# Nanobody substitutions at a helical site on a Fusobacterium PepSY-like protein

A lysine on a target helix, met by both polar and hydrophobic side chains of the starting nanobody, marks this binding site. The target is a beta-lactamase-inhibitor-like PepSY-like domain-containing protein from Fusobacterium. All structures and binding outcomes here are computed, not measured.

Target sequence: MKKLLIISLFIISALSFADNNPYDYVEDKLQLKYVELTDGKNKLDIDDIDVGSFNNKIYVNMEVEAFSGDGGWSKFDKASYDKIATQIADDIRKMTNTSDKIEITLVLEREIGKDMLLHEGEY

Starting nanobody: QVQLQESGGGLVQAGGSLRLSCAASGSISNIDVMGWYRQAPGKQRELVAAINNIGITKYANSVKGRFTISRDNAANTVYLQMNSLKPEDTAVYYCNVFALLLSGEVGDYWGQGTQVTVSS

Computed backbone of the complex, before any changes:
Amino acid sequence: MKKLLIISLFIISALSFADNNPYDYVEDKLQLKYVELTDGKNKLDIDDIDVGSFNNKIYVNMEVEAFSGDGGWSKFDKASYDKIATQIADDIRKMTNTSDKIEITLVLEREIGKDMLLHEGEY
Amino acid sequence: QVQLQESGGGLVQAGGSLRLSCAASGSISNIDVMGWYRQAPGKQRELVAAINNIGITKYANSVKGRFTISRDNAANTVYLQMNSLKPEDTAVYYCNVFALLLSGEVGDYWGQGTQVTVSS
């Protein structure tokens, strides 16, 4: 609930600054570089990556998709996910010249079922 | 370090065509994304087109159907074929490369820009 309110405020803030969003450039690069999550055995297709800031902290919302269920997330190697999330955070820090930790939220969009929070962490 | 060599800009009449190219050189392991941004006077820089290392592309809505991005991975070169040019395409076009260096560091590199002027 509280984290969803922060994500909602981030989305509203991004819409308020859509023509001047300083993270459009970052999003373009990330969306082209990161097209899937894989641990070598399991795959999740990345549908979208949104980047913004709130209270001088950078937030990332990463959306993966599945038909139903958890998309295979329960079988996905979490250490492999943390490596990918760290790479995304490092790329953002390079592109924005910051050294801050970055909050990354992973959300599953399902054709059958509601959206599902899979993971959130700071990287 | 990476150097970008841009070419292909100039003056063209509306309805004409130009082809931009940008060659990247240096201690590069892999180029993840290559592309073109543009900036007209008094406006913010905007994406024109970008392409990843397996050919997935992204285009600004204003150029879809008129511009085509392509890359030659062996030559580390990106091209932008600009057809049906309009006066509103007038801008400085910047090559951009997002790359993994041989050092293991990721880098974001920009060309110096090339002027495209479309007269009516």
């Amino acid at each position: 609930m509280k984290k969803l309110l922060i994500i909602s405020l981030f989305i509203i803030s991004a819409l308020s600054f859509a023509d001047n969003n300083p993270y459009d450039y970052v999003e373009d690069k990330l969306q082209l570089k990161y097209v899937e999550l894989t641990d070598g055995k399991n795959k999740l297709d990345i549908d979208d990556i949104d980047v913004g800031s709130f209270n001088n902290k950078i937030y990332v919302n990463m959306e993966v998709e599945a038909f139903s269920g958890d998309g295979g997330w329960s079988k996905f190697d979490k250490a492999s996910y943390d490596k990918i999330a760290t790479q995304i955070a490092d790329d953002i820090r390079k592109m924005t010249n910051t050294s801050d930790k970055i909050e990354i939220t992973l959300v599953l969009e399902r054709e059958i079922g509601k959206d599902m929070l899979l993971h959130e962490g700071e990287y | 370090q990476v150097q970008l060599q841009e070419s292909g800009g100039g003056l063209v009449q509306a309805g004409g065509s130009l082809r931009l190219s940008c060659a990247a050189s240096g201690s590069i392991s892999n180029i993840d994304v290559m592309g073109w941004y543009r900036q007209a006077p008094g406006k913010q820089r905007e994406l024109v087109a970008a392409i990843n290392n397996i050919g997935i592309t992204k285009y600004a809505n204003s150029v879809k159907g008129r511009f085509t991005i392509s890359r030659d991975n062996a030559a580390n070169t990106v091209y932008l074929q600009m057809n049906s040019l309009k006066p509103e395409d007038t801008a400085v076009y910047y090559c951009n490369v997002f790359a993994l260096l041989l050092s293991g560091e990721v880098g974001d590199y920009w060309g110096q820009g090339t002027q495209v002027t479309v007269s009516s």

Numbering runs sequentially along each chain rather than by an antibody scheme. Each round alters the working design, the best binder so far, and is compared with it.

## Round 1: N52Q, F98H, E105D

Binder Asn52 hydrogen-bonds to the backbone of target Leu32. In CDR3, Phe98 rests against target Lys29, Lys33, Asp91 and Met95, and Glu105 forms a salt bridge with target Lys94. For these substitutions, the model expects binding to fall sharply. No reliable pose emerges. Altered reach at 52 and 105 or added polarity at 98 could each be responsible.

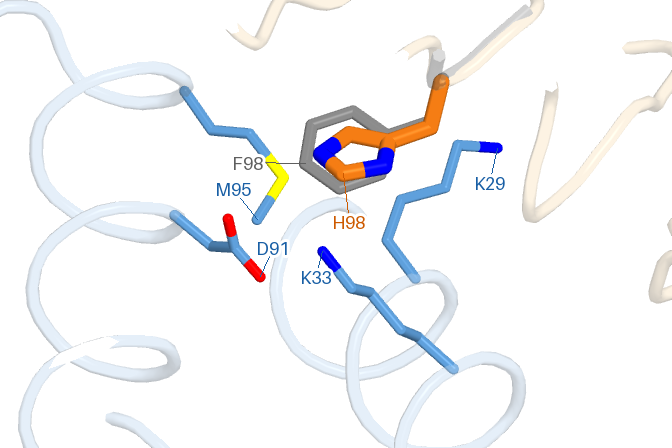
F98H is overlaid on the earlier pose, with the old side chain gray, the new one orange and target Lys29, Lys33, Asp91 and Met95 blue. Throughout, dashed lines are the polar contacts of just the one model drawn; the text goes by what most predictions agree on, which may be fewer bonds.

## Round 2: V33M, F98S

Val33 in CDR1 touches target Lys29, Leu32 and Lys33, sharing both lysines with binder Phe98. The predicted outcome is a large loss of affinity. The binder cannot be placed with confidence. Methionine may crowd the helix, while serine may leave a cavity.

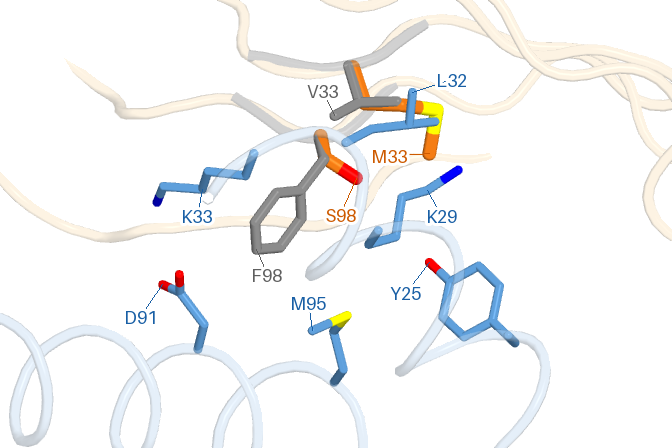
V33M and F98S are overlaid near target Lys29, Leu32, Lys33 and Met95.

## Round 3: I56W, D108G

Ile56 in CDR2 contacts target Val35, and Asp108 in CDR3 hydrogen-bonds to target Tyr25. Computed against the working design, the pair is strongly negative for binding. The new contacts are uncertain, but tryptophan may be too bulky, and glycine has no side chain to offer the tyrosine.

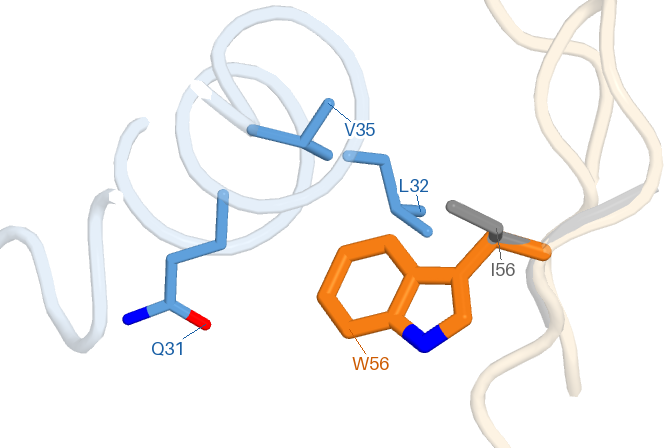
I56W is overlaid near target Gln31, Leu32 and Val35.

## Round 4: V33T, K58R, V106I

Lys58 in CDR2 pairs with target Asp28, hydrogen-bonds to Gln31 and lies against Leu32. Binder Val33 meets the same leucine, while Val106 in CDR3 grazes target Lys33, Asp91 and Lys94. In the screen, this set is predicted to weaken binding greatly. It yields no dependable complex, suggesting that even conservative changes can together upset the fit.

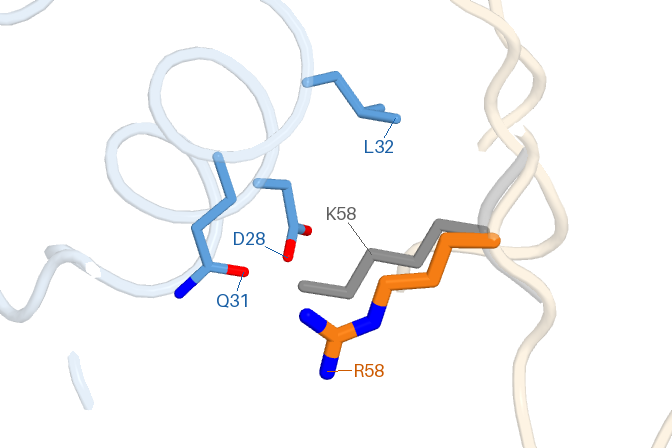
K58R is overlaid near target Asp28, Gln31 and Leu32.

## Round 5: T57K, N96Q, D108Y

Thr57 in CDR2 skims target Leu32. Asn96 in CDR3 hydrogen-bonds to target Tyr25 and Lys29, and binder Asp108 also bonds to that tyrosine. With these substitutions on the binder, predicted binding is far down. The pose is unresolved, and the larger side chains may not fit where short polar ones do.

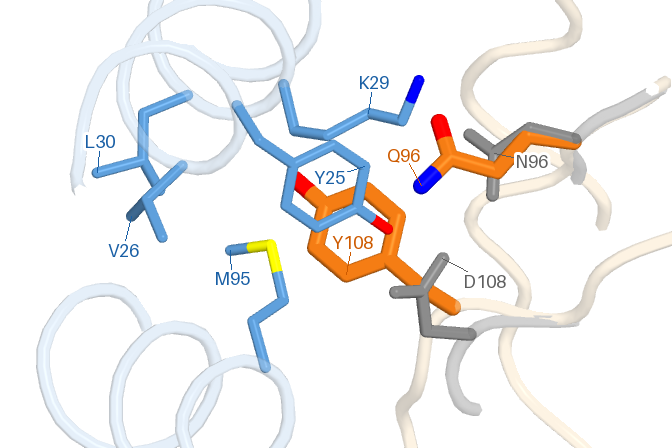
D108Y and N96Q are overlaid near target Tyr25, Lys29 and Met95.

## Round 6: I56V, K58N, V106E

Binder Ile56 touches target Val35, binder Lys58 pairs with target Asp28, and binder Val106 sits near target Asp91. If these changes are introduced, the predicted verdict is severe impairment. No trustworthy pose results. Asparagine gives up the salt bridge, and glutamate may repel Asp91.

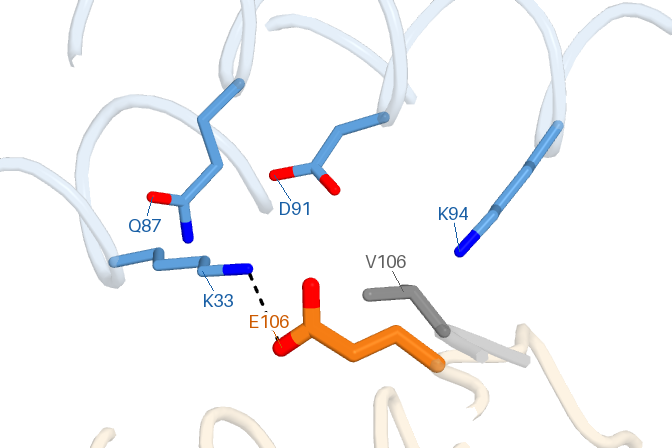
V106E is shown with target Lys33, Gln87, Asp91 and Lys94.

## Round 7: D32R, T57L

Asp32 in CDR1 forms a salt bridge with target Lys33, while binder Thr57 only brushes target Leu32. The model expects binding to drop steeply. It cannot settle on a pose. Reversing the charge beside a lysine is a plausible cause, though T57L may contribute.

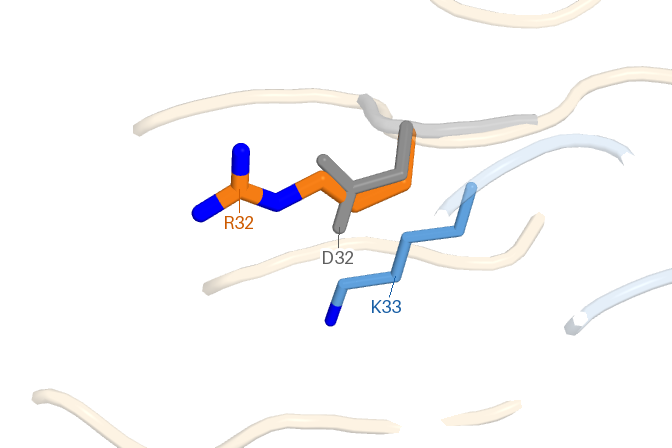
D32R is overlaid near target Lys33.

## Round 8: F98L, E105P, V106I

Within CDR3, Phe98 spans target Lys29, Lys33, Asp91 and Met95, Glu105 pairs with target Lys94, and Val106 makes marginal contact. The prediction is a large loss of affinity. No clear binding mode appears. Proline removes a charge and may distort the loop, but no substitution is isolated.

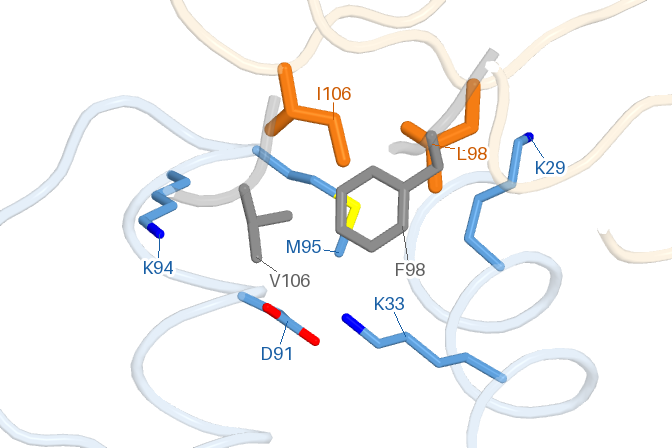
F98L and V106I are shown with target Lys29, Lys33, Asp91, Lys94 and Met95.

## Round 9: K58P, D108N

Binder Lys58 engages target Asp28, Gln31 and Leu32, and binder Asp108 engages target Tyr25. Against the working design, the computed result is strongly negative. Placement is again unreliable. Both charges disappear, and proline may also strain the CDR2 backbone.

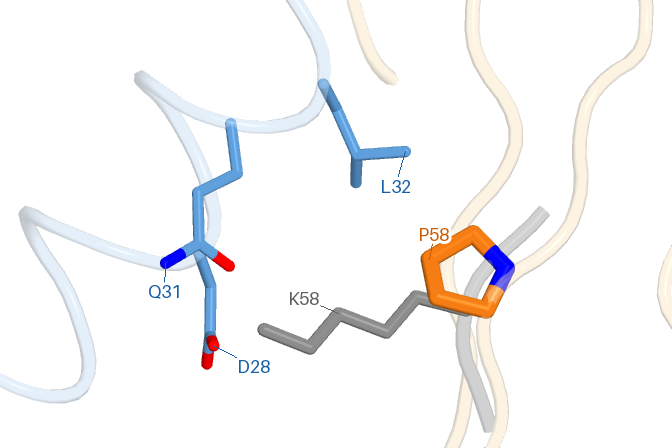
K58P is overlaid near target Asp28, Gln31 and Leu32.

## Round 10: N30R, F98L

Asn30 in CDR1 has no stable target contact, whereas binder Phe98 touches target Lys29, Lys33, Asp91 and Met95. In the screen, the pair is predicted to strengthen binding, and both substitutions enter the working design.

Binder Leu98 keeps target Lys29 and Met95. Binder Asp108 trades its hydrogen bond to target Tyr25 for a salt bridge with Lys29 and contact with Met95. Hydrogen bonds from binder Tyr37 to target Lys29 and from binder Asn96 to target Tyr25 also vanish. The smaller leucine may allow this rearrangement, although it does not rescue the round 8 variant. Binder Arg30 lies near the like charge of target Lys33, so its contacts explain no benefit.

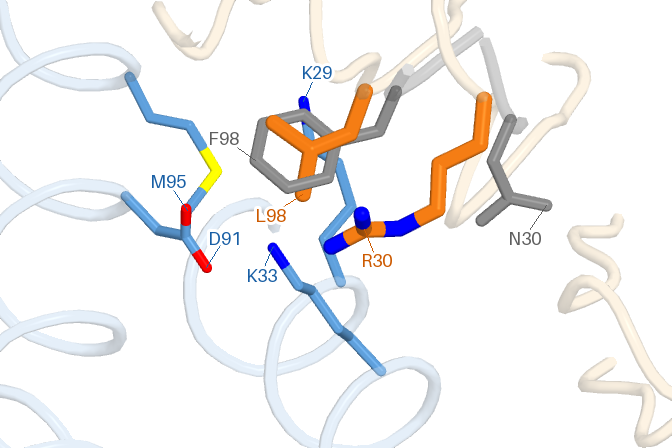
F98L and N30R are shown with target Lys29, Lys33, Asp91 and Met95.

## Round 11: S29F, L100Q, E105D

Ser29 in CDR1 and Leu100 in CDR3 make no lasting target contact, while binder Glu105 pairs with target Lys94. With these changes on the binder, predicted binding is roughly flat, and the working design stands. None of the new residues holds the target, so the salt bridge appears dispensable, unless the other changes offset its loss.

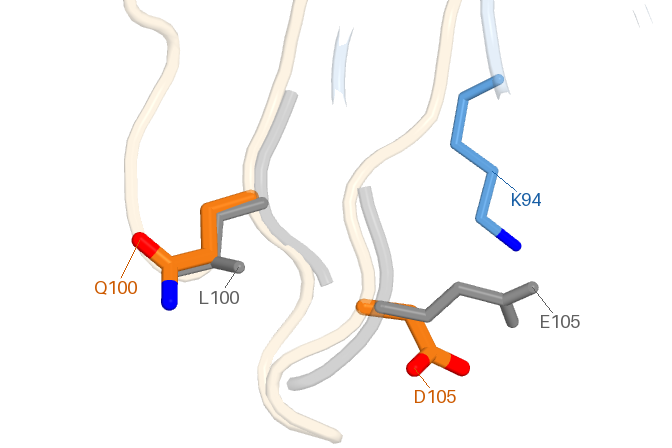
E105D and L100Q are shown with target Lys94.

## Round 12: S29F, N53D, A99V

Ser29, Asn53 and Ala99, one in each CDR, all lack persistent target contacts. If they are replaced this way, the predicted verdict is impairment. The new residues also stay off the target, so contacts do not explain the decline.

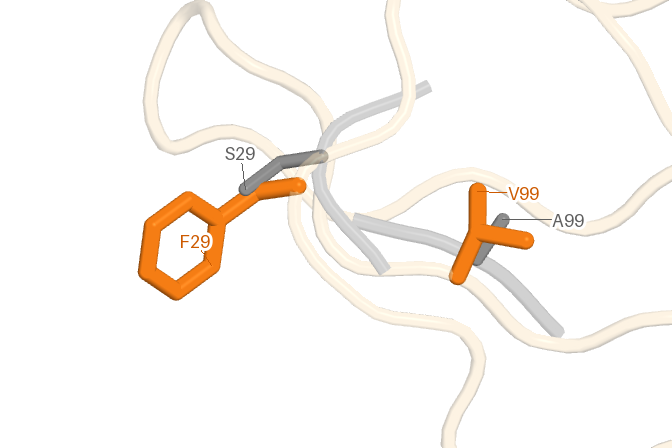
S29F and A99V are shown with no target residue close enough to draw.

## Round 13: E105L, V106I

Binder Glu105 pairs with target Lys94, and binder Val106 lightly touches target Asp91 and Lys94. For this pair, the model expects binding to fall. Binder Ile106 now meets Asp91, but Leu105 disengages and binder Leu98 loses target Lys29 and Met95. A shift of CDR3 may cost more packing than it adds.

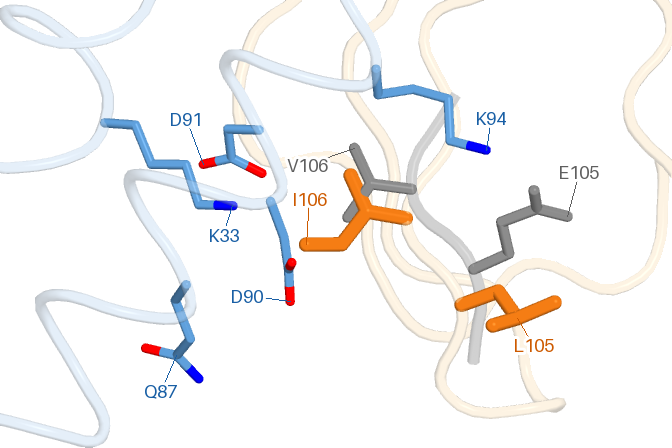
V106I and E105L are shown with target Lys33, Gln87, Asp90, Asp91 and Lys94.

## Round 14: S29F, A99V, L100Q

Binder Ser29, Ala99 and Leu100 have no consistent partners on the target. The predicted outcome is a gain of affinity, and all three substitutions are carried forward. No direct contact accounts for it, though an effect on loop shape is possible. Comparison with rounds 11 and 12 suggests that either A99V and L100Q help jointly, or E105D and N53D mask a benefit.

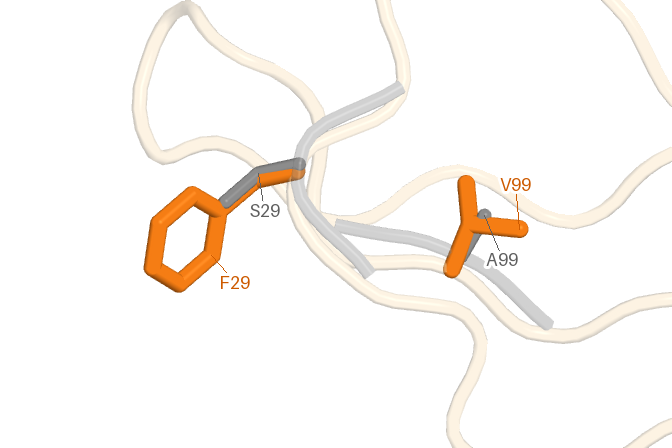
S29F and A99V appear with no target residue within drawing range.

## Round 15: N52H, N96S

Binder Asn52 hydrogen-bonds to the backbone of target Leu32, and binder Asn96 bonds to target Lys29. Computed against the working design, the outcome is strongly negative for binding. No convincing pose remains. Histidine may be too large for the backbone bond, and serine too short to reach the lysine.

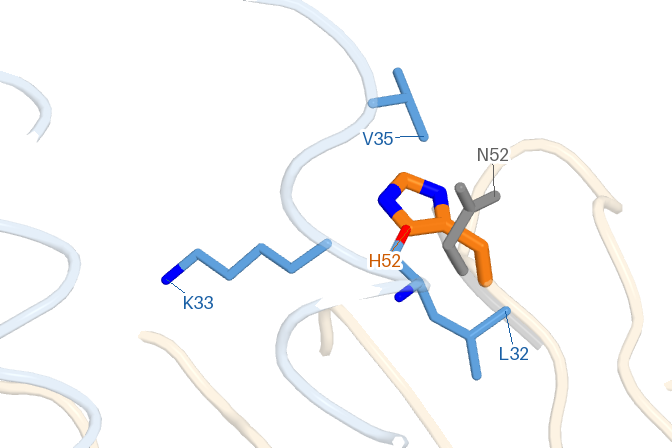
N52H is shown with target Leu32, Lys33 and Val35.

## Round 16: D32N, I56V

Binder Asp32 pairs with target Lys33, while binder Ile56 now only grazes target Leu32 and Val35. In the screen, these substitutions are predicted to weaken binding. Binder Asn32 still touches Lys33 without a salt bridge, and binder Val56 brushes only Leu32. The lost charge pair is the likelier cause, even though binder Arg30 no longer sits close to that lysine.

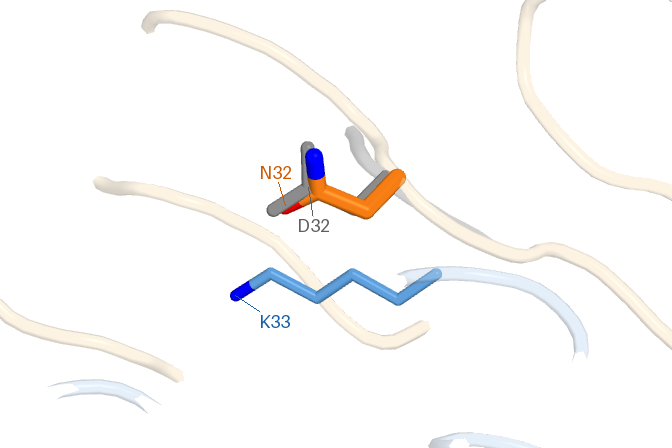
D32N is shown with target Lys33.

## The resulting design

The best design comes from round 14 and carries S29F, N30R, F98L, A99V and L100Q. Its predicted binding is far better than that of the start, with moderate confidence in the modelled interface.

Final sequence: QVQLQESGGGLVQAGGSLRLSCAASGSIFRIDVMGWYRQAPGKQRELVAAINNIGITKYANSVKGRFTISRDNAANTVYLQMNSLKPEDTAVYYCNVLVQLLSGEVGDYWGQGTQVTVSS

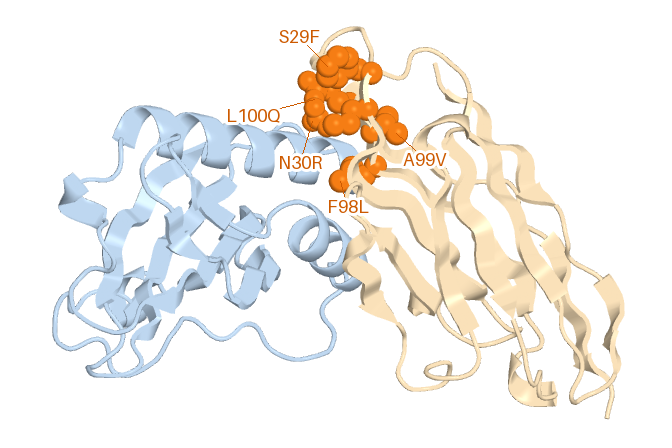
The final complex shows the target in pale blue, the binder in pale orange and the substituted side chains as orange spheres.

## What the target wants

The predictions favor complementary charges along the target helix: binder Asp32 for target Lys33, binder Lys58 for target Asp28, and binder Asp108 for target Lys29. They also favor asparagines at binder positions 52 and 96, hydrogen-bonded to the target's Leu32 backbone and Lys29.

Modest hydrophobic side chains supply much of the packing: binder Val33 on target Leu32 and Lys33, binder Leu98 on target Lys29 and Met95, and binder Val106 on target Asp91 and Lys94. Framework Tyr37 rests against target Tyr25, and loop positions outside the interface can also matter.

Because the substitutions come in groups, these preferences remain inferences. The predictions argue against removing or reversing the charges paired with that helix, resizing the two asparagines, placing a polar residue at 98, or bringing proline or much extra bulk into contact positions.